The target is a Vibrio protein of the DUF6678 family, and the sequence used here may be just one domain of it. The site is its C-terminal loop, together with neighboring strand and loop residues, and the binder is an antibody Fv. All structures and outcomes below are predicted by a model, and none comes from an experiment.

Target sequence: MLSVMNKTKWNELRLKMSELEVHSPKWRTKDIESGHISEWDGDWYYHLELGGFRCIEWVELKTKGSIHHELIRVELQKINLPGNEIKNGFRVYGYIADGQFVDYV

Starting Fv: VH: EVQLVQSGAEVKKPGESLKISCKGSGYDLIRKPIGWVRQMPGKGLEWMGIIQALRSQIRYSPSFQGQVTISADKSISTAYLQWSSLKASDTAMYYCARFNFFPDAIPDNIWGQGTMVTVSS VL: DIQMTQSPSTLSASVGDRVTITCRASQSISNNLAWYQQRPGKAPKLLIYKADDLESGVPSRFSGSGSGTEFTLTISSLQPDDFATYYCQHYNIPTTHVTFGQGTKVEIK

Predicted structure:
Amino acid sequence: MLSVMNKTKWNELRLKMSELEVHSPKWRTKDIESGHISEWDGDWYYHLELGGFRCIEWVELKTKGSIHHELIRVELQKINLPGNEIKNGFRVYGYIADGQFVDYV
Amino acid sequence: EVQLVQSGAEVKKPGESLKISCKGSGYDLIRKPIGWVRQMPGKGLEWMGIIQALRSQIRYSPSFQGQVTISADKSISTAYLQWSSLKASDTAMYYCARFNFFPDAIPDNIWGQGTMVTVSS
Amino acid sequence: DIQMTQSPSTLSASVGDRVTITCRASQSISNNLAWYQQRPGKAPKLLIYKADDLESGVPSRFSGSGSGTEFTLTISSLQPDDFATYYCQHYNIPTTHVTFGQGTKVEIK
Repeated sequence: MLSVMNKTKWNELRLKMSELEVHSPKWRTKDIESGHISEWDGDWYYHLELGGFRCIEWVELKTKGSIHHELIRVELQKINLPGNEIKNGFRVYGYIADGQFVDYV
Repeated sequence: EVQLVQSGAEVKKPGESLKISCKGSGYDLIRKPIGWVRQMPGKGLEWMGIIQALRSQIRYSPSFQGQVTISADKSISTAYLQWSSLKASDTAMYYCARFNFFPDAIPDNIWGQGTMVTVSS
Repeated sequence: DIQMTQSPSTLSASVGDRVTITCRASQSISNNLAWYQQRPGKAPKLLIYKADDLESGVPSRFSGSGSGTEFTLTISSLQPDDFATYYCQHYNIPTTHVTFGQGTKVEIK
């Protein structure tokens, strides 16, 4: 697995999503070591950074309808994050498979 | 709206060099991988290779390794496909397209209009 | 390398017919398969990704199914605009390799 994020980018994402208040999307993470996928969480400010960012293979953001999806897309693109659009959301990668091409939101 | 606009049709002789282009409009051509696809007359689609210009990642299909050069100019949002010495068998339509490789990713539905290359004596 | 084999290579059909095209992978590709339509003189157009997810703006008469090594594209009621060539495409992240099937031409009967 190749690391494609750093602490600065994780904090930009964390703080920006927290600042959206009522428009803040729920998120969940996949742990790189265990492969465990977390429950959906609404707390970007405190909960995302628990245990640091180094174990996050990816974070997934859930959007509610097309207007919310477009709002989140615009905000993610300002940060320049490695990741992609998925059905009803976005996925931001902390790590990718060796040899995989990097995509940006 | 995002578009891929390719350079115009080419008529060439064997042995000549050629460089065709694929220019992105809109925000971020260079942020996503751009691939090249060959289609010989009356034949199917053949993947030639792919470039992620922002990360300087290039990968060729084994059938095309050493046969063509894929490159990009980030400053003008343009990808290139280049031959040093054309052959008659290079006569084909060439497309550029955006590709996605991530699991669960929604792929982009963006292809260039194609560049017809004709190589004949 | 993963090979993709489509069947049939050519299919004759009438407007209103149900059309089924199959694609076989030489080894499992999970659901990492897309279907494209190419009309004469045009660039390919994405129809279906992840084996069964319909691309935005694609008519609901198109559907996909399958996983692993066997995949199917179905057109429930063929329309005049559907006379075209169809390609399956696999994309597998570990290989970062793209492979197209050889194509299936759907012709007017």

Antibody residues carry H: or L: for the heavy or light chain and are numbered sequentially along each, without an antibody numbering scheme. Unprefixed residues are the target's.

## Step 1: H:K32Y + H:L54I

In the starting design, our first lead, H:Lys32 of CDR-H1 forms a salt bridge with Asp103 and hydrogen-bonds to the Tyr104 backbone. H:Leu54 of CDR-H2 rests against Tyr104. The pair is computed to be highly unfavorable. The complex can no longer be placed reliably, so losing the positive charge is only a plausible cause, inseparable from the change at H:54.

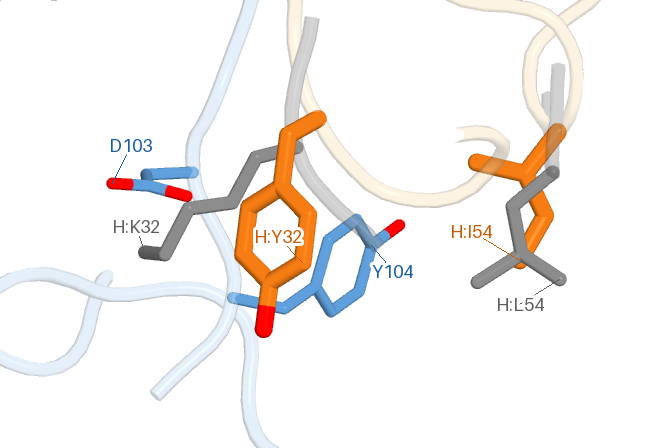
H:K32Y + H:L54I near Asp103 and Tyr104, with old side chains gray, new ones orange and target residues blue. Dashes in these pictures mark polar contacts in a single prediction; the text goes by what most predictions agree on, which may be fewer bonds.

## Step 2: L:T96N

L:Thr96 in CDR-L3 lies against Gln100 and Phe101. The substitution is predicted to strengthen binding, and this variant becomes the current lead. Asparagine still touches Phe101 and adds a hydrogen bond to the Gly99 backbone, probably because its amide reaches farther than threonine's hydroxyl. Elsewhere, H:Arg31 gains a bond to the Val105 backbone, while H:Arg59 releases Gly99 and the salt bridge from L:Asp53 to Lys87 disappears.

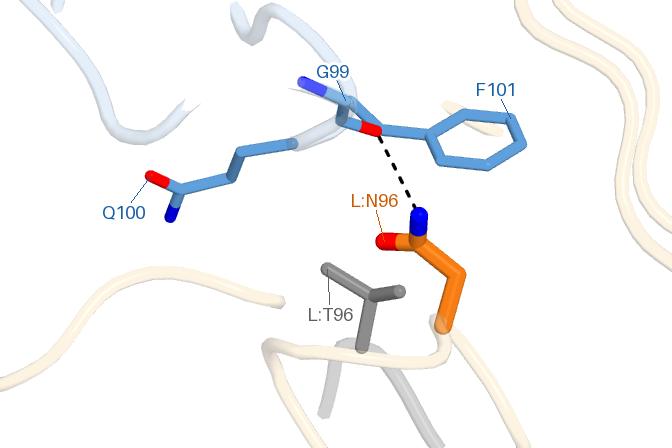
L:T96N beside Gly99, Gln100 and Phe101.

## Step 3: H:R55A

H:Arg55 in CDR-H2 touches Val102 and Tyr104 and hydrogen-bonds to the latter. Predicted affinity is essentially unchanged, and the current lead stays. Alanine keeps only the Val102 contact, suggesting that arginine's charge and hydrogen bond bring little net benefit.

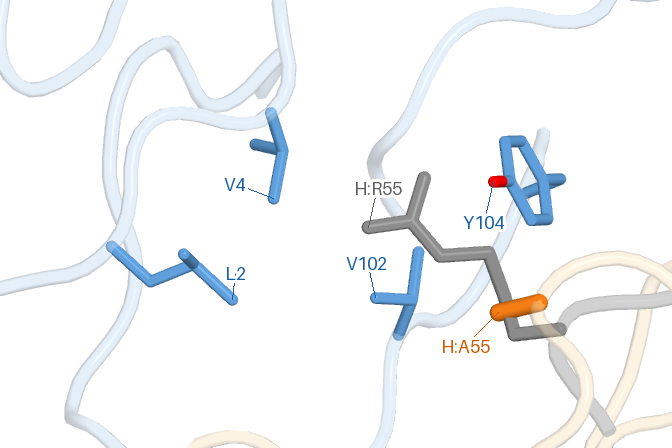
H:R55A with Leu2, Val4, Val102 and Tyr104.

## Step 4: H:R55Q + L:I93P

The same arginine is replaced along with L:Ile93, which leans on Gln100 from CDR-L3. This variant scores below the current lead. Glutamine retains the Val102 contact and the Tyr104 hydrogen bond, but proline has no lasting hold on the target. Losing the Gln100 contact may be the cost, though the two substitutions cannot be judged separately here.

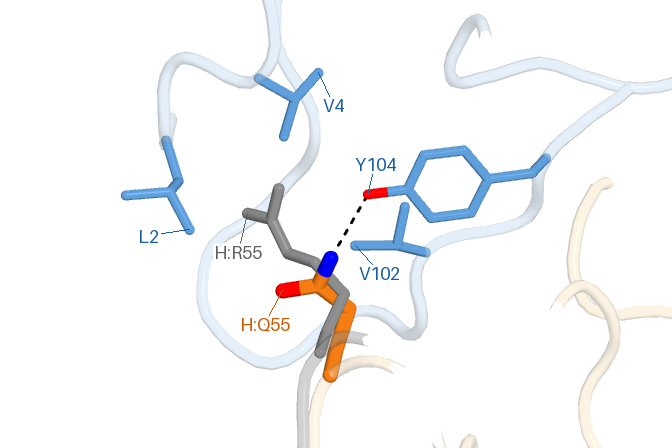
H:R55Q with Leu2, Val4, Val102 and Tyr104.

## Step 5: H:P33L + H:R55Q

H:Pro33 in CDR-H1 sits against Phe101 and Asp103, and H:Arg55 still contacts Val102 and Tyr104. Predicted affinity increases, so both substitutions join L:T96N in the current lead.

Leucine packs against Phe101 and hydrogen-bonds to Asp103 through its backbone, which has the NH that proline lacks. Glutamine both touches and hydrogen-bonds to Tyr104. Nearby, H:Lys32 trades its Asp103 salt bridge for simple packing, and L:Asn96 gains a bond to the Phe101 backbone. The freed NH is an attractive explanation, but neither substitution is tested alone.

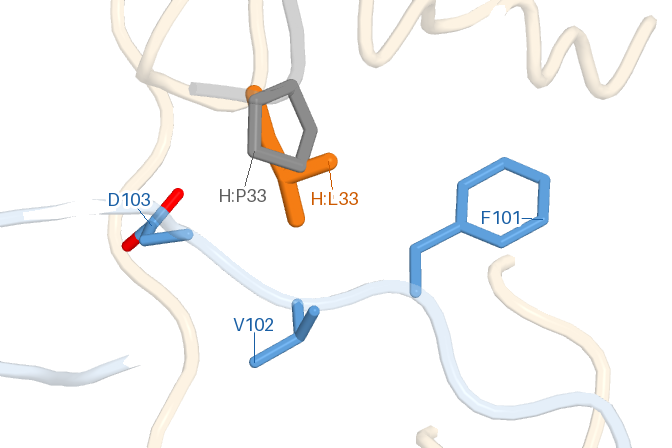
H:P33L beside Phe101, Val102 and Asp103.

## Step 6: L:N31D + L:I93P

L:Asn31 in CDR-L1 has no persistent target contact, while L:Ile93 touches Gln100. The result scores level with the current lead and is not kept. Aspartate also stays clear of the target, and this time proline preserves the Gln100 contact, which may be why it is tolerated.

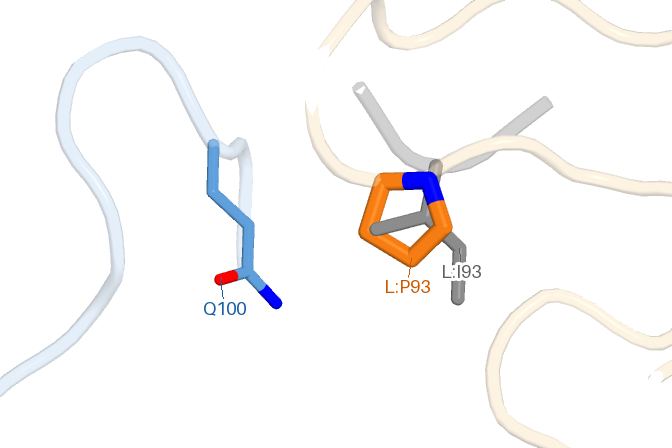
L:I93P next to Gln100.

## Step 7: L:S30G + L:I93P

Now the replacement of L:Ile93, Gln100's neighbor, is paired with one at L:Ser30, another CDR-L1 residue that does not engage the target. Predicted binding hardly moves, leaving the current lead in place. Glycine adds no contact and proline again meets Gln100. This part of CDR-L1 appears to contribute little.

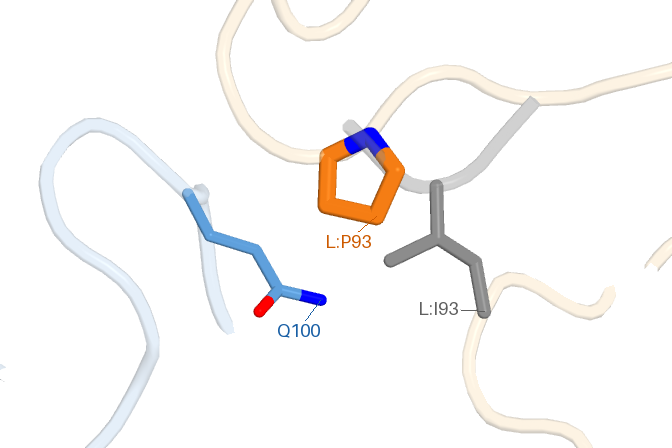
L:I93P and the target's Gln100.

## Step 8: H:L33F + L:N96L

Both original residues touch Phe101. H:Leu33 also bonds to Asp103, and L:Asn96 to the Gly99 and Phe101 backbones. The variant scores far below the current lead. No dependable binding geometry emerges, so any explanation is tentative: phenylalanine may crowd the site, and leucine cannot make asparagine's side-chain hydrogen bonds.

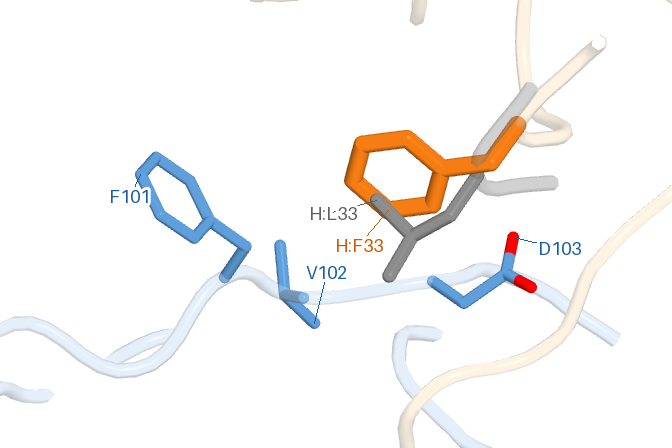
H:L33F with Phe101, Val102 and Asp103.

## Step 9: H:Q55W + H:A105N

H:Gln55 touches and hydrogen-bonds to Tyr104, and H:Ala105 in CDR-H3 sits against Asn84. Together, the substitutions are predicted to weaken binding sharply. Locally they look fine, since tryptophan keeps both Tyr104 interactions and asparagine adds a hydrogen bond to Asn84. However, H:Ile106 loses its backbone pairing with Glu85, and CDR-L3 loses its Gly99 bond and Gln100 contact. Extra bulk at either position may shift the loops.

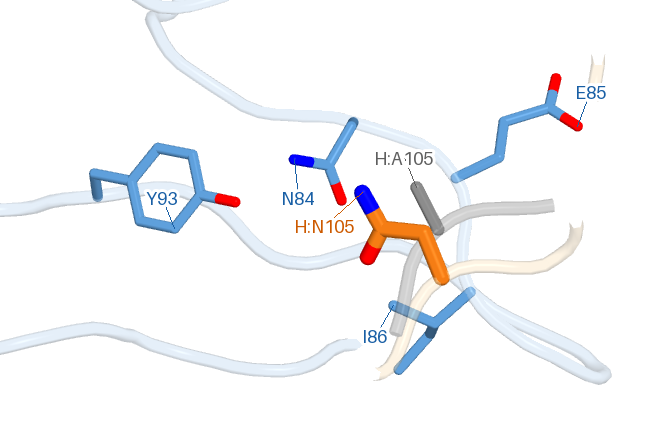
H:A105N with Asn84, Glu85, Ile86 and Tyr93.

## Step 10: H:I58P

H:Ile58 in CDR-H2 only grazes Phe101. Predicted affinity decreases steeply. Proline grazes it too, so direct contact does not explain the drop. Its ring and missing NH may distort the CDR-H2 backbone, which would fit the loss of packing between H:Gln55 and Tyr104.

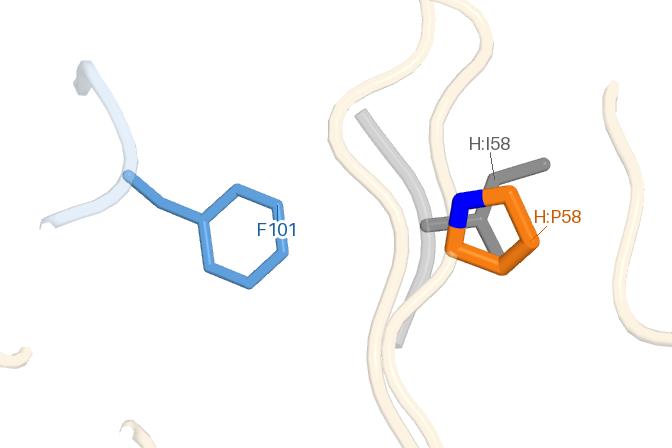
H:I58P near Phe101.

## Step 11: H:D104Y + L:N96K

H:Asp104 in CDR-H3 forms a salt bridge with Arg91, while L:Asn96 bonds to the Gly99 and Phe101 backbones. Replacing both is computed to be very unfavorable. Tyrosine merely brushes Ile86 and Arg91, and lysine touches Gly99 without either hydrogen bond. Two polar anchors vanish at once, and either loss could be responsible.

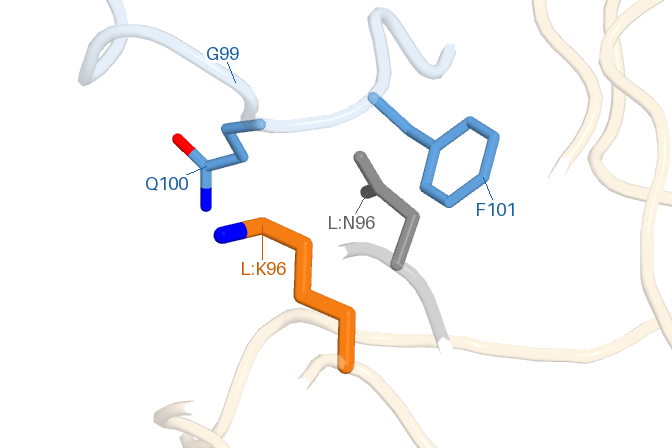
L:N96K with Gly99, Gln100 and Phe101.

## Step 12: H:L54Y + H:A105S

H:Leu54 contacts Tyr104, and H:Ala105 contacts Asn84. This design scores about the same as the current lead, which is retained. Tyrosine reaches Asn80 as well as Tyr104, and serine stays against Asn84. There seems to be room for a ring at H:54, while serine is probably small enough to stand in for alanine.

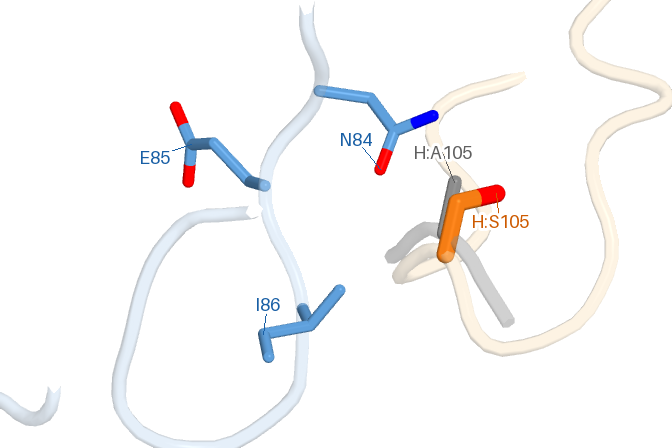
H:A105S beside Asn84, Glu85 and Ile86.

## Step 13: H:L33A + H:I106V

H:Leu33 packs against Phe101 and bonds to Asp103. H:Ile106 in CDR-H3 pairs backbones with Glu85 and lies along Glu85, Ile86 and Lys87. Trimming both is predicted to weaken binding. Valine keeps all of isoleucine's contacts, whereas alanine keeps the Asp103 bond but no longer reaches Phe101. That lost hydrophobic packing is the likelier cause, although valine may contribute.

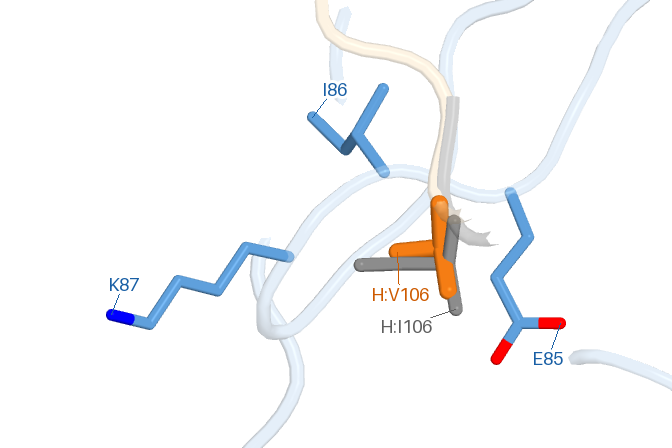
H:I106V along Glu85, Ile86 and Lys87.

## Step 14: H:R98I

In the current lead, H:Arg98 at the base of CDR-H3 forms a salt bridge with Asp103. This single substitution scores far lower. Isoleucine makes no stable target contact, and H:Lys32 and H:Leu33 also let go of Asp103. The arginine likely both balances the carboxylate's charge and holds it in place for CDR-H1.

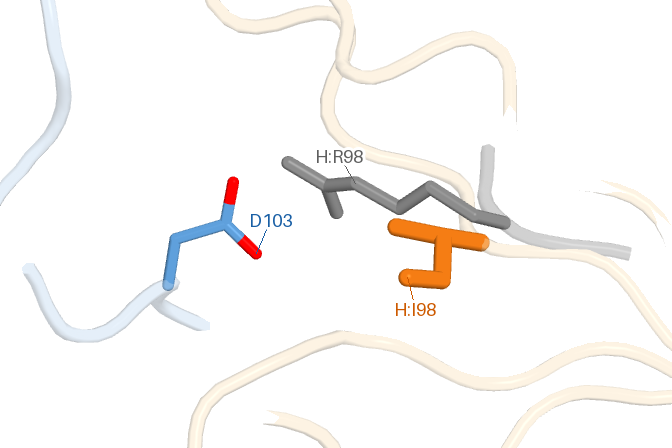
H:R98I near Asp103.

## Step 15: H:Q52N

H:Gln52 in CDR-H2 hydrogen-bonds to the Val102 backbone. Shortening it by one methylene brings a large decrease in predicted affinity. Asparagine keeps the bond, so the contacts offer no clear explanation. The shorter reach may force the partners to shift, as H:Lys32 loses its packing against Asp103 and H:Phe102 picks up new neighbors.

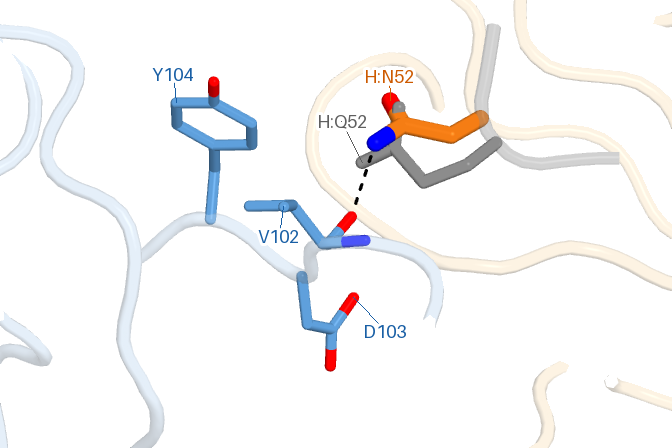
H:Q52N with Val102, Asp103 and Tyr104.

## Step 16: H:L33F

H:Leu33, with its Phe101 packing and backbone bond to Asp103, is now changed alone. The substitution is computed to be strongly unfavorable. Phenylalanine keeps both interactions and also touches Asp103, so missing contacts are not the problem. The rigid ring probably fits poorly in a space that accommodates leucine or proline, and could by itself account for much of the drop in step 8.

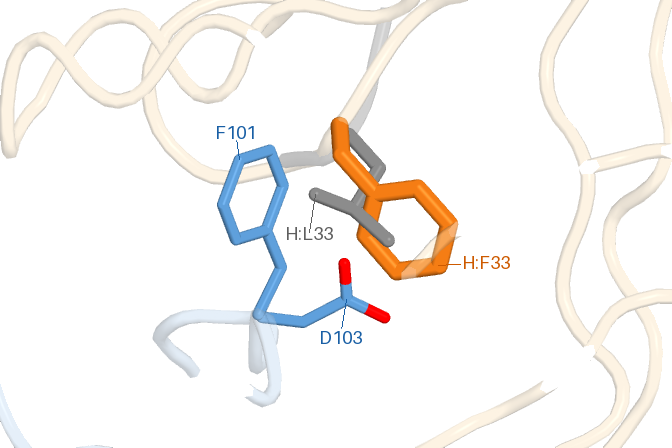
H:L33F beside Phe101 and Asp103.

## What the target wants

The best design overall is the lead from step 5, carrying H:P33L + H:R55Q + L:T96N. It scores far above the starting Fv, and its interface is modelled with confidence.

Final Fv: VH: EVQLVQSGAEVKKPGESLKISCKGSGYDLIRKLIGWVRQMPGKGLEWMGIIQALQSQIRYSPSFQGQVTISADKSISTAYLQWSSLKASDTAMYYCARFNFFPDAIPDNIWGQGTMVTVSS VL: DIQMTQSPSTLSASVGDRVTITCRASQSISNNLAWYQQRPGKAPKLLIYKADDLESGVPSRFSGSGSGTEFTLTISSLQPDDFATYYCQHYNIPTNHVTFGQGTKVEIK

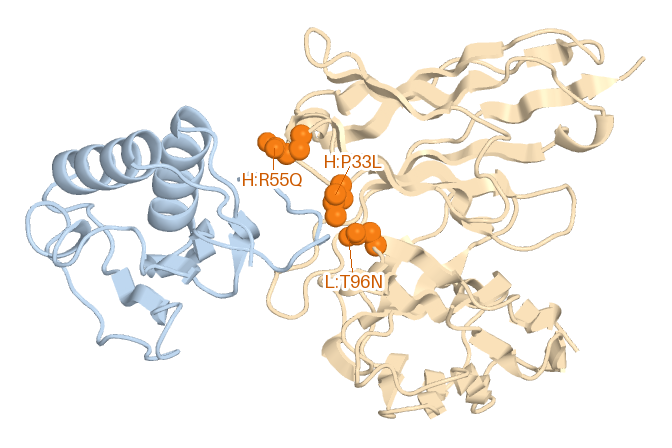
The final complex, with the target pale blue, the binder pale orange and side chains that differ from the start as orange spheres.

The predictions favor a close fit to the loop from Gly99 to Tyr104. Around Phe101, they prefer a medium aliphatic side chain with a free backbone NH at H:33, supported by H:Ile50, H:Gln57 and H:Arg59. The loop's backbone is best served by amides of the right length, asparagine at L:96 and glutamine at H:52. Asp103 calls for the positive charge of H:Arg98, and H:Lys32 is safest left beside it.

On the neighboring strands, the modelled interface uses an acid at H:104 opposite Arg91, a small residue at H:105 against Asn84, and backbone pairing between H:106 and Glu85. There is more latitude at H:54, H:55, L:30, L:31 and L:93, though some of that evidence comes from paired substitutions.

The predictions argue against phenylalanine at H:33, proline at H:58, a shorter amide at H:52 and a hydrophobic replacement for H:Arg98. They also discourage enlarging H:55 and H:105 together, even though that adds a hydrogen bond to Asn84.